The target was a protein from Lutibacter containing a dinitrogenase iron-molybdenum cofactor biosynthesis domain, and the sequence used may cover just one domain. The site spanned strands, loops and a stretch of helix, mixing many charged side chains with hydrophobic ones.

Target sequence: MKIAIPTNDRISIAKRTGRAEEFAIYIIEKGEIVALDYQKNTHSHDDGTSEHHHDAHHSHEHGEHNHDELLEIFKDIDVLLVRAIGKHMRATLKKGNINYQLVKIDTISDLIENYLNS

The binder was an antibody Fv with a heavy chain (HC) and a light chain (LC), each numbered sequentially rather than by an antibody scheme.

Starting design: VH: QVQLQQSGPRLVRPSQTLSLTCAISGDSDSSVKKYDSWIRQSPSRGLEWLGRTYVDDRVLNDYAVSVKSRITVNPDTSRNQFTLQLNSVTPEDTALYYCARTDRSRGDGDSAFQYWGQGTLVTVSS VL: QSALTQPASVSGSPGQSITISCTGTSSDAGLLNAVSWYQQHPDKAPKVLLYEVSKRPSGVSSRFSGSKSGNTASLTISGLQAEDQADYHCSSELFIPTIVFGGGTKLTVL

Co-folded model of the target and the binder:
């Protein structure tokens, strides 16, 4: 089982999934963590529109332009954990057949512990 | 030239709180992420990472499972310091305590404890 | 009871090469992430020698090199010198908790 968690600091889950600097990819087998890898999000700041515009924080078009690269990161995961998810990102994940789960726990270590105990 | 200077009491009674301060001086590279940790060393357990703090738009902490219920690491960015609080100590918490800094980047010097304090031997005894 | 196992001691003569191992003790050991190595002389704080398995910080001698094979990382010290007599520690990020150290290796230079 592969779980993806967006992060900017490797301690907490990032609130903006499409803008996260990295994704922590946990591989879990028989209730145990067997691997952890960090996948860079090559479009965390510059998404191929060649703009590093601060008002991009609320632009849905930037999320659309990063669609294929995000889906490549998520190609083999079983679930993406998110703190929040906008309407546009929900549609993108559904189009790519990517399962996601809203979580309230902020710390990655607690998130994984809670997931292993569920 | 980052330097870490530790201070705090060397003798603590059982059941009390162990408190140490680490002051950070020297120029910092603003392009790297800075993680500040407490590490202790004893003959029976060797080096033990206890926890860390990271300050961005907020304070984040991550703690070793063995002490998670008793530990707090607090940054004080206005004084360029961070503190350790370890509650309910026993003689098993007697150790040489270090603070350390990790610079994390995609270049040289990331993912390691690059800078260390001088160490503080803390004895927990009646 | 560290998740990372090191030999308790190693020895060598001046000019020789020696290798110190660091092995994960379970399938969930953090050696898949990164390994760092530290040198510690008596009454001194540890000093980083290597990070990310084989990378040397500026100012660390090229006599120190690192490698990884499977679940074992190795520190190699070539051209052994008297001042290399010290304790050596490996460290890695484990999955939970996030960071651990090996038990340490005392190097004696004969």
């Amino acid at each position: 089982m592969k779980i993806a968690i967006p992060t900017n600091d490797r301690i907490s889950i990032a609130k903006r999934t499409g803008r996260a600097e990295e994704f922590a990819i946990y591989i879990i087998e028989k209730g145990e963590i067997v691997a952890l890898d960090y996948q860079k999000n090559t479009h965390s700041h510059d998404d191929g529109t060649s703009e590093h515009h601060h008002d991009a924080h609320h632009s849905h078009e930037h999320g659309e332009h990063n669609h294929d690269e995000l889906l490549e990161i998520f190609k083999d995961i079983d679930v993406l954990l998110v703190r929040a998810i906008g309407k546009h990102m929900r549609a993108t994940l559904k189009k790519g057949n990517i399962n996601y789960q809203l979580v309230k726990i902020d710390t990655i270590s607690d998130l994984i512990e809670n997931y292993l105990n569920s | 030239q980052v330097q870490l200077q530790q201070s705090g009491p060397r003798l603590v009674r059982p059941s009390q709180t162990l408190s140490l301060t680490c002051a950070i001086s020297g120029d910092s590279d603003s392009s790297v992420k800075k993680y500040d940790s407490w590490i202790r060393q004893s003959p029976s357990r060797g080096l033990e990472w206890l926890g860390r703090t990271y300050v961005d738009d907020r304070v984040l902490n991550d703690y070793a499972v063995s002490v998670k219920s008793r530990i707090t690491v607090n940054p004080d960015t206005s004084r360029n310091q961070f503190t350790l609080q370890l509650n309910s100590v026993t003689p098993e918490d007697t150790a040489l305590y270090y603070c350390a800094r990790t610079d994390r980047s995609r270049g040289d010097g990331d993912s390691a404890f690059q800078y260390w304090g001088q160490g503080t031997l803390v004895t927990v005894s009646s | 009871q560290s998740a990372l196992t090191q030999p308790a001691s190693v020895s060598g003569s001046p000019g020789q090469s020696i290798t110190i191992s660091c092995t994960g003790t379970s399938s969930d050991a953090g050696l898949l992430n990164a390994v760092s190595w530290y040198q510690q002389h008596p009454d001194k704080a540890p000093k980083v020698l290597l990070y990310e398995v084989s990378k040397r910080p500026s100012g660390v001698s090229s006599r120190f090199s690192g490698s990884k094979s499977g679940n074992t990382a190795s520190l190699t010290i070539s051209g052994l010198q008297a001042e290399d007599q010290a304790d050596y520690h490996c460290s890695s990020e484990l999955f939970i908790p996030t960071i651990v150290f090996g038990g340490g290796t005392k190097l004696t230079v004969l």

Every structure and outcome here was predicted by a model, and none was measured in an experiment. Each design was built on the best one so far, the incumbent, and compared with it.

The first design carried HC Lys33Gly, in CDR-H1, and the calculation strongly disfavored it. The lysine had formed a salt bridge with target Glu21, and with glycine there the antibody could not be placed reliably. Glycine has no side chain to offer a carboxylate, so the lost charge pair was a likely cause.

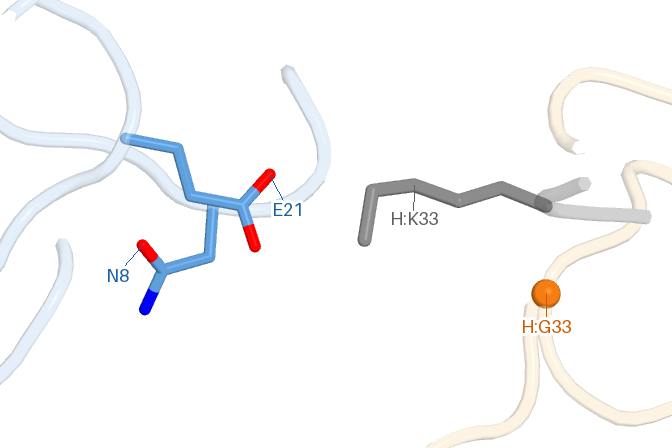
HC Lys33Gly beside target Asn8 and Glu21, with the old side chain in gray, the new residue in orange and the target's residues in blue. Here and below, any dashes link polar atoms that lie close in one sampled model; the text goes by what most predictions agree on, which may be fewer bonds.

With HC Arg106Glu, in CDR-H3, predicted affinity was lower. The arginine had held no consistent contact with the target, and the mutant's binding position was uncertain, so contacts did not explain the drop. Possibly a negative charge was unwelcome near acidic residues such as target Glu22.

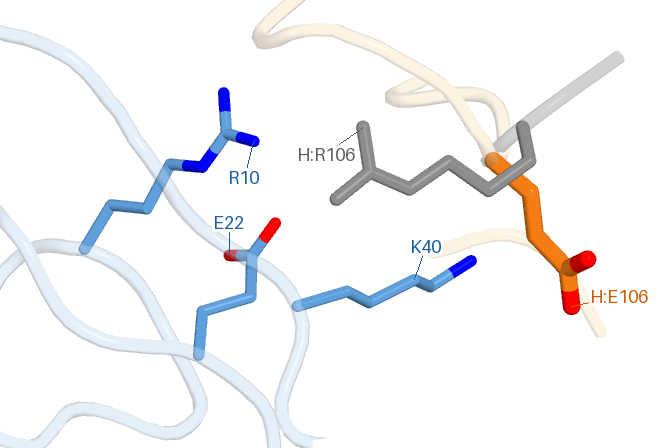
HC Arg106Glu with target Arg10, Glu22 and Lys40.

Another charge reversal, HC Arg52Glu in CDR-H2, sent computed binding sharply down. The arginine had rested against target Ile11, whereas the glutamate gave no dependable complex. Arginine's long side chain can cover a hydrophobic neighbor, and a shorter, acidic one probably suited neither that role nor this acid-rich site.

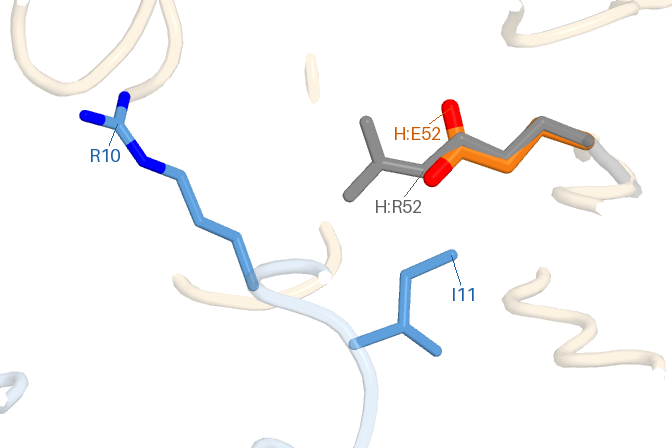
HC Arg52Glu with target Arg10 and Ile11.

The next design paired HC Gly109Arg, in CDR-H3, with LC Ala34Tyr, in CDR-L1, and computed binding went up. Neither small residue had engaged the target steadily. Now the arginine made a backbone hydrogen bond with target Arg10 and lay against target Lys40, while the tyrosine hydrogen-bonded to the backbone of target Tyr38. Elsewhere, HC Asp62 met target Ile11 and LC Ile96 met target Ser109. The larger side chains seemed to bridge empty space, though neither could be credited alone. This design became the incumbent.

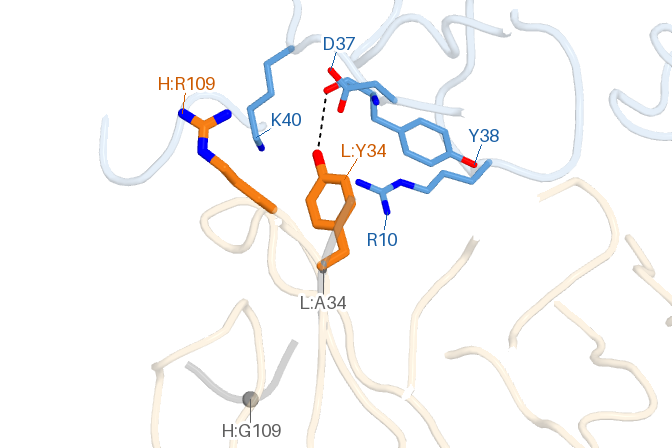
HC Gly109Arg and LC Ala34Tyr with target Arg10, Asp37, Tyr38 and Lys40.

On that background, HC Tyr35Arg in CDR-H1 was heavily disfavored by the calculation. The tyrosine had done two jobs, hydrogen-bonding to the backbone of target Asp9 and packing against target Ile11. With arginine, no convincing arrangement emerged. A flexible, charged chain was presumably a poor substitute for a rigid ring tipped with a hydroxyl.

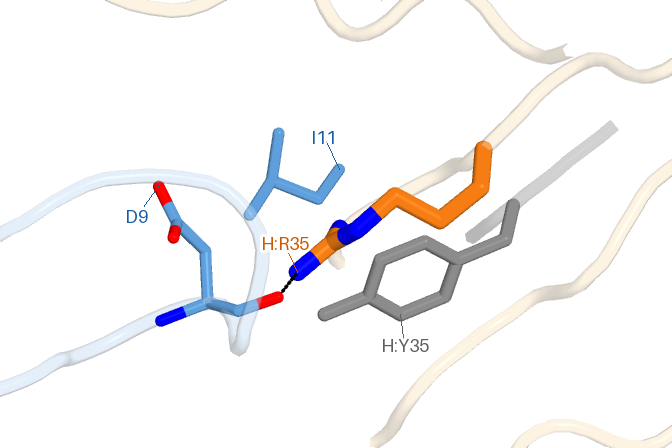
HC Tyr35Arg with target Asp9 and Ile11.

At the same position, HC Tyr35Asn gave much lower predicted affinity. Again the model could not settle on a complex. Asparagine can form hydrogen bonds, but it was probably too short to reach the backbone of target Asp9 and too small to cover target Ile11.

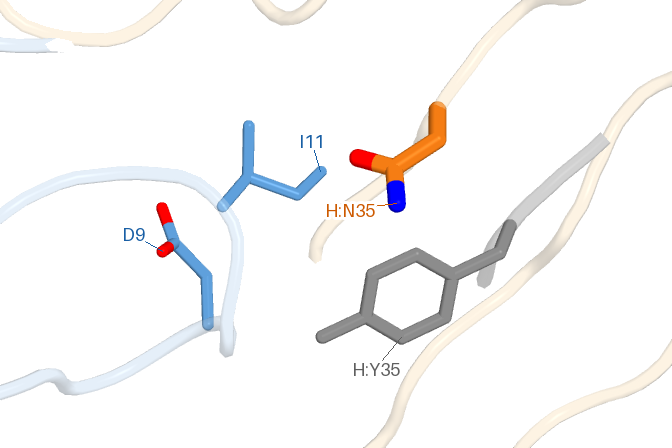
HC Tyr35Asn with target Asp9 and Ile11.

LC Ser27Ile, in CDR-L1, left computed binding about the same. Neither residue made a lasting target contact, so the added hydrophobic bulk apparently had nothing to work with. LC Tyr34 gained a hydrogen bond and packing with target Asp37. Meanwhile HC Arg109 lost its bond to target Arg10, and LC Phe95 and Pro97 parted from target Ile33 and Ser109, respectively. The serine stayed.

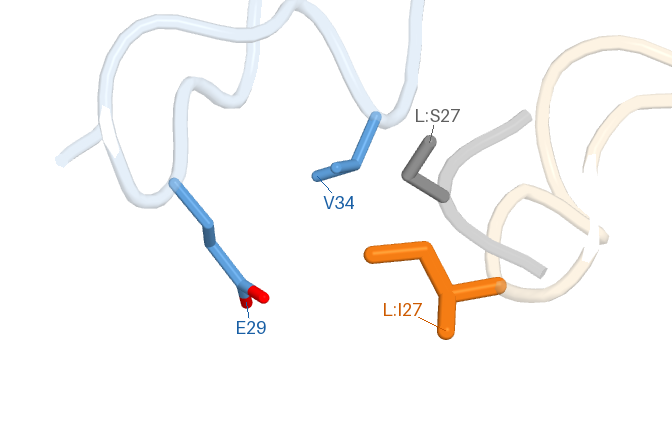
LC Ser27Ile with target Glu29 and Val34.

HC Tyr35His came together with HC Tyr54Arg, in CDR-H2, and predicted affinity was far lower. Both tyrosines had contacted target Asp9, and the double mutant had no trustworthy placement. The other substitutions at HC position 35 made the histidine a reasonable suspect, but the two effects could not be separated.

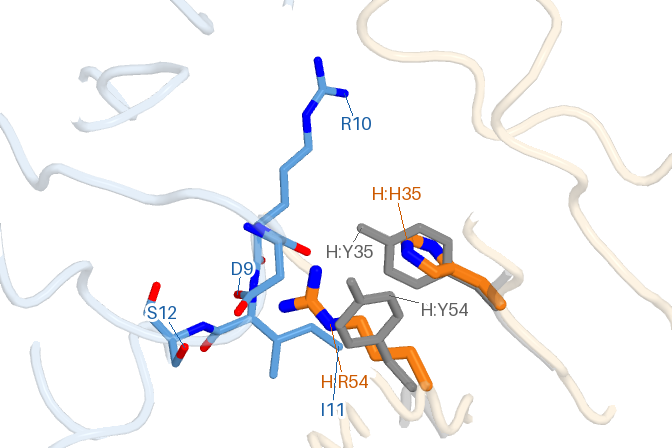
HC Tyr35His and HC Tyr54Arg with target Asp9, Arg10, Ile11 and Ser12.

With HC Lys33Asn, computed binding went down steeply. The salt bridge to target Glu21 was no longer possible, and the binding geometry became uncertain. Since both glycine and a neutral polar residue fared badly, this position appeared to need lysine's charge, its reach, or both.

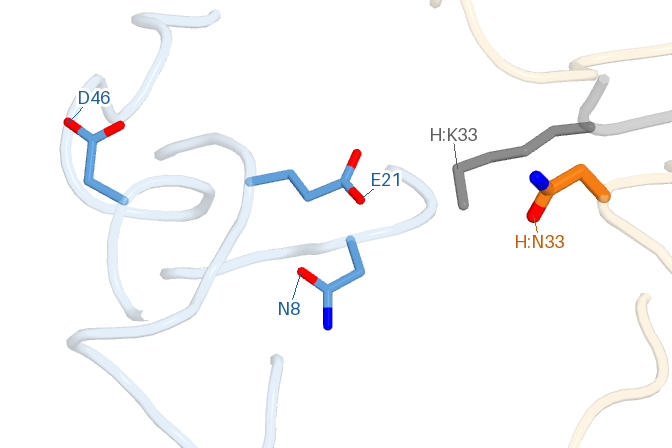
HC Lys33Asn with target Asn8, Glu21 and Asp46.

HC Leu60Val, in CDR-H2, was favored by the calculation. Leucine had touched target Asp9, Ile11 and Ser12, while valine kept only Ile11, the hydrophobic partner. Across the interface, LC Tyr34 gained a hydrogen bond to target Asp37 and LC Phe95 packed against target Leu36. The shorter side chain may have eased the fit against a largely polar loop. Valine was carried forward.

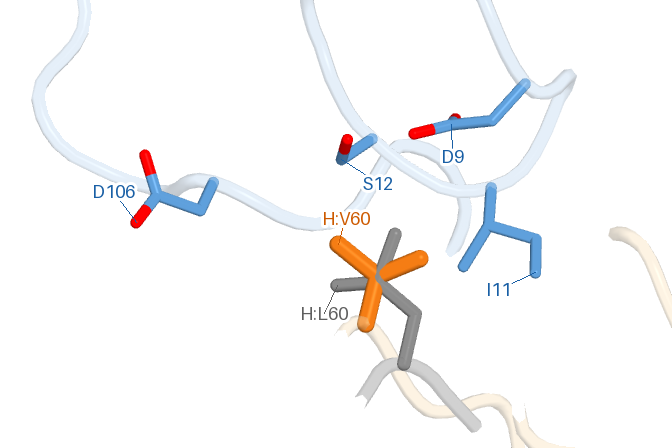
HC Leu60Val with target Asp9, Ile11, Ser12 and Asp106.

Then came LC Phe95Gly, in CDR-L3, for which predicted affinity was higher. Phenylalanine had lain along the target strand from Ile33 to Leu36 and made a backbone hydrogen bond with target Tyr26. Glycine only grazed that region. In exchange, LC Leu31 reached target Ile33, LC Tyr34 bonded to the backbone of target Tyr38, and HC Lys68 formed a salt bridge with target Glu113. Removing the ring perhaps let the rest of the antibody sit closer. Glycine joined the incumbent.

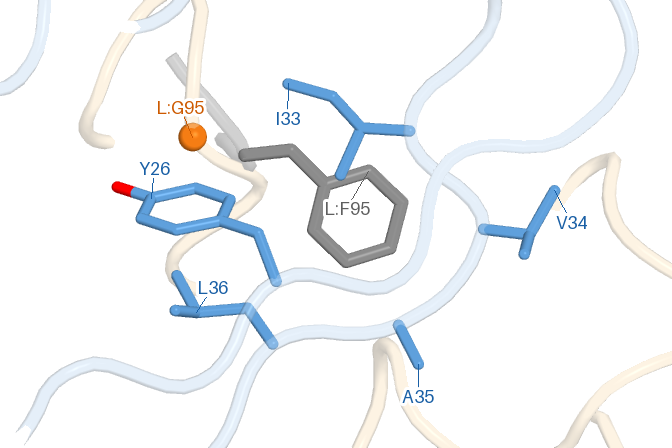
LC Phe95Gly with target Tyr26, Ile33, Val34, Ala35 and Leu36.

HC Arg106Lys made little difference to predicted affinity. In the incumbent, arginine merely brushed target Glu21 and Lys40. Lysine made a backbone hydrogen bond with the latter, and LC Tyr34 added packing against target Asp37. Set beside the glutamate result, this suggested that charge mattered more here than exact shape. Arginine was retained.

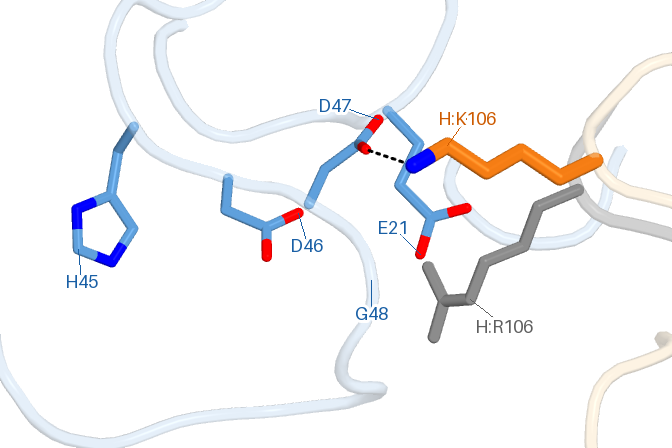
HC Arg106Lys with target Glu21, His45, Asp46, Asp47 and Gly48.

Nearby in CDR-H3, HC Arg104Asn was disfavored by the calculation. Arginine had packed against target Arg10, despite their like charges, and formed a salt bridge with target Glu22. Asparagine held no stable contact. HC Arg109 picked up packing with target Arg10 but lost a salt bridge to target Asp37. Any relief from repulsion was apparently outweighed by the lost charge pairs.

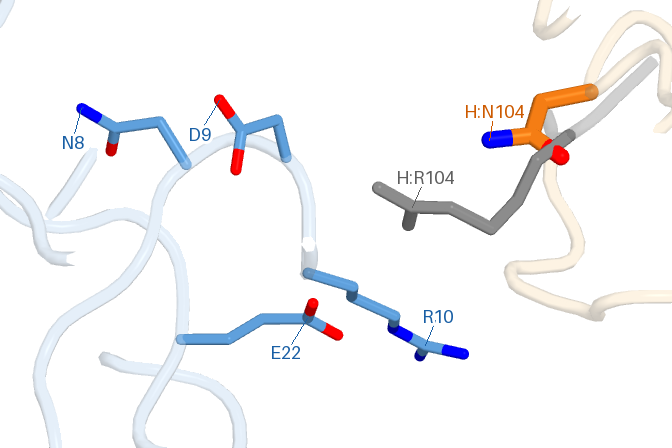
HC Arg104Asn with target Asn8, Asp9, Arg10 and Glu22.

With HC Asn61Gly, in CDR-H2, computed binding went up. Both residues made only glancing contact with target Ile11 and Thr107, so the contacts offered no explanation. Glycine's backbone freedom may have helped. This design took over as the incumbent.

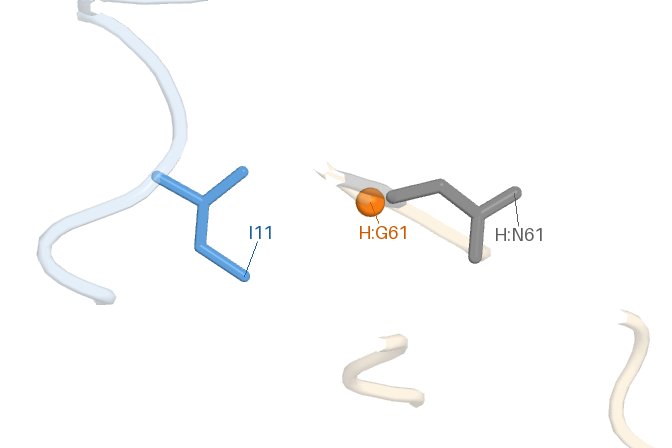
HC Asn61Gly with target Ile11.

In the same loop, HC Tyr54Leu gave lower predicted affinity. Leucine packed against target Asp9 just as tyrosine had, leaving no lost partner to blame. A flat ring with a polar tip may have suited that acidic residue better than a branched hydrocarbon. The tyrosine stayed.

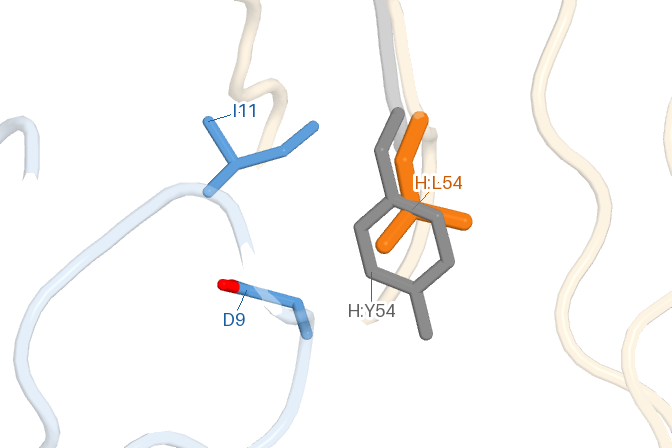
HC Tyr54Leu with target Asp9 and Ile11.

The best design overall therefore carried HC Leu60Val, Asn61Gly and Gly109Arg, together with LC Ala34Tyr and Phe95Gly. Its predicted affinity was far higher than that of the start, and its interface was modelled with confidence.

Final design: VH: QVQLQQSGPRLVRPSQTLSLTCAISGDSDSSVKKYDSWIRQSPSRGLEWLGRTYVDDRVVGDYAVSVKSRITVNPDTSRNQFTLQLNSVTPEDTALYYCARTDRSRGDRDSAFQYWGQGTLVTVSS VL: QSALTQPASVSGSPGQSITISCTGTSSDAGLLNYVSWYQQHPDKAPKVLLYEVSKRPSGVSSRFSGSKSGNTASLTISGLQAEDQADYHCSSELGIPTIVFGGGTKLTVL

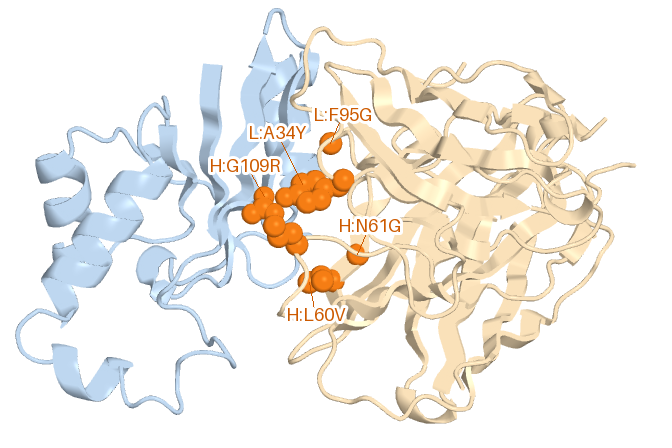
The whole final complex, with the target in pale blue, the binder in pale orange and the side chains that differ from the start as orange spheres.

So what did this target want from a binder? The predictions favored long, positive side chains facing its acids, above all HC Lys33 at target Glu21, and also HC Arg104 at target Glu22. HC position 106 accepted arginine or lysine. The final model added salt bridges from HC Arg58 to target Asp106 and from HC Lys68 to target Asp110 and Glu113, although those binder positions were never varied.

Around target Asp9 and Ile11, the predictions favored tyrosines at HC positions 35 and 54, arginine at 52, a compact valine at 60 and glycine at 61. Along the target strand from Ile33 to Tyr38, they favored HC Arg109 and LC Tyr34 as a hydrogen-bonding pair, with LC Leu31 supplying hydrophobic packing and glycine at LC position 95. They argued against acids at HC positions 52 and 106, short neutral residues at HC positions 33 and 104, replacement of those two HC tyrosines, and keeping a bulky side chain merely because it touched more of the target.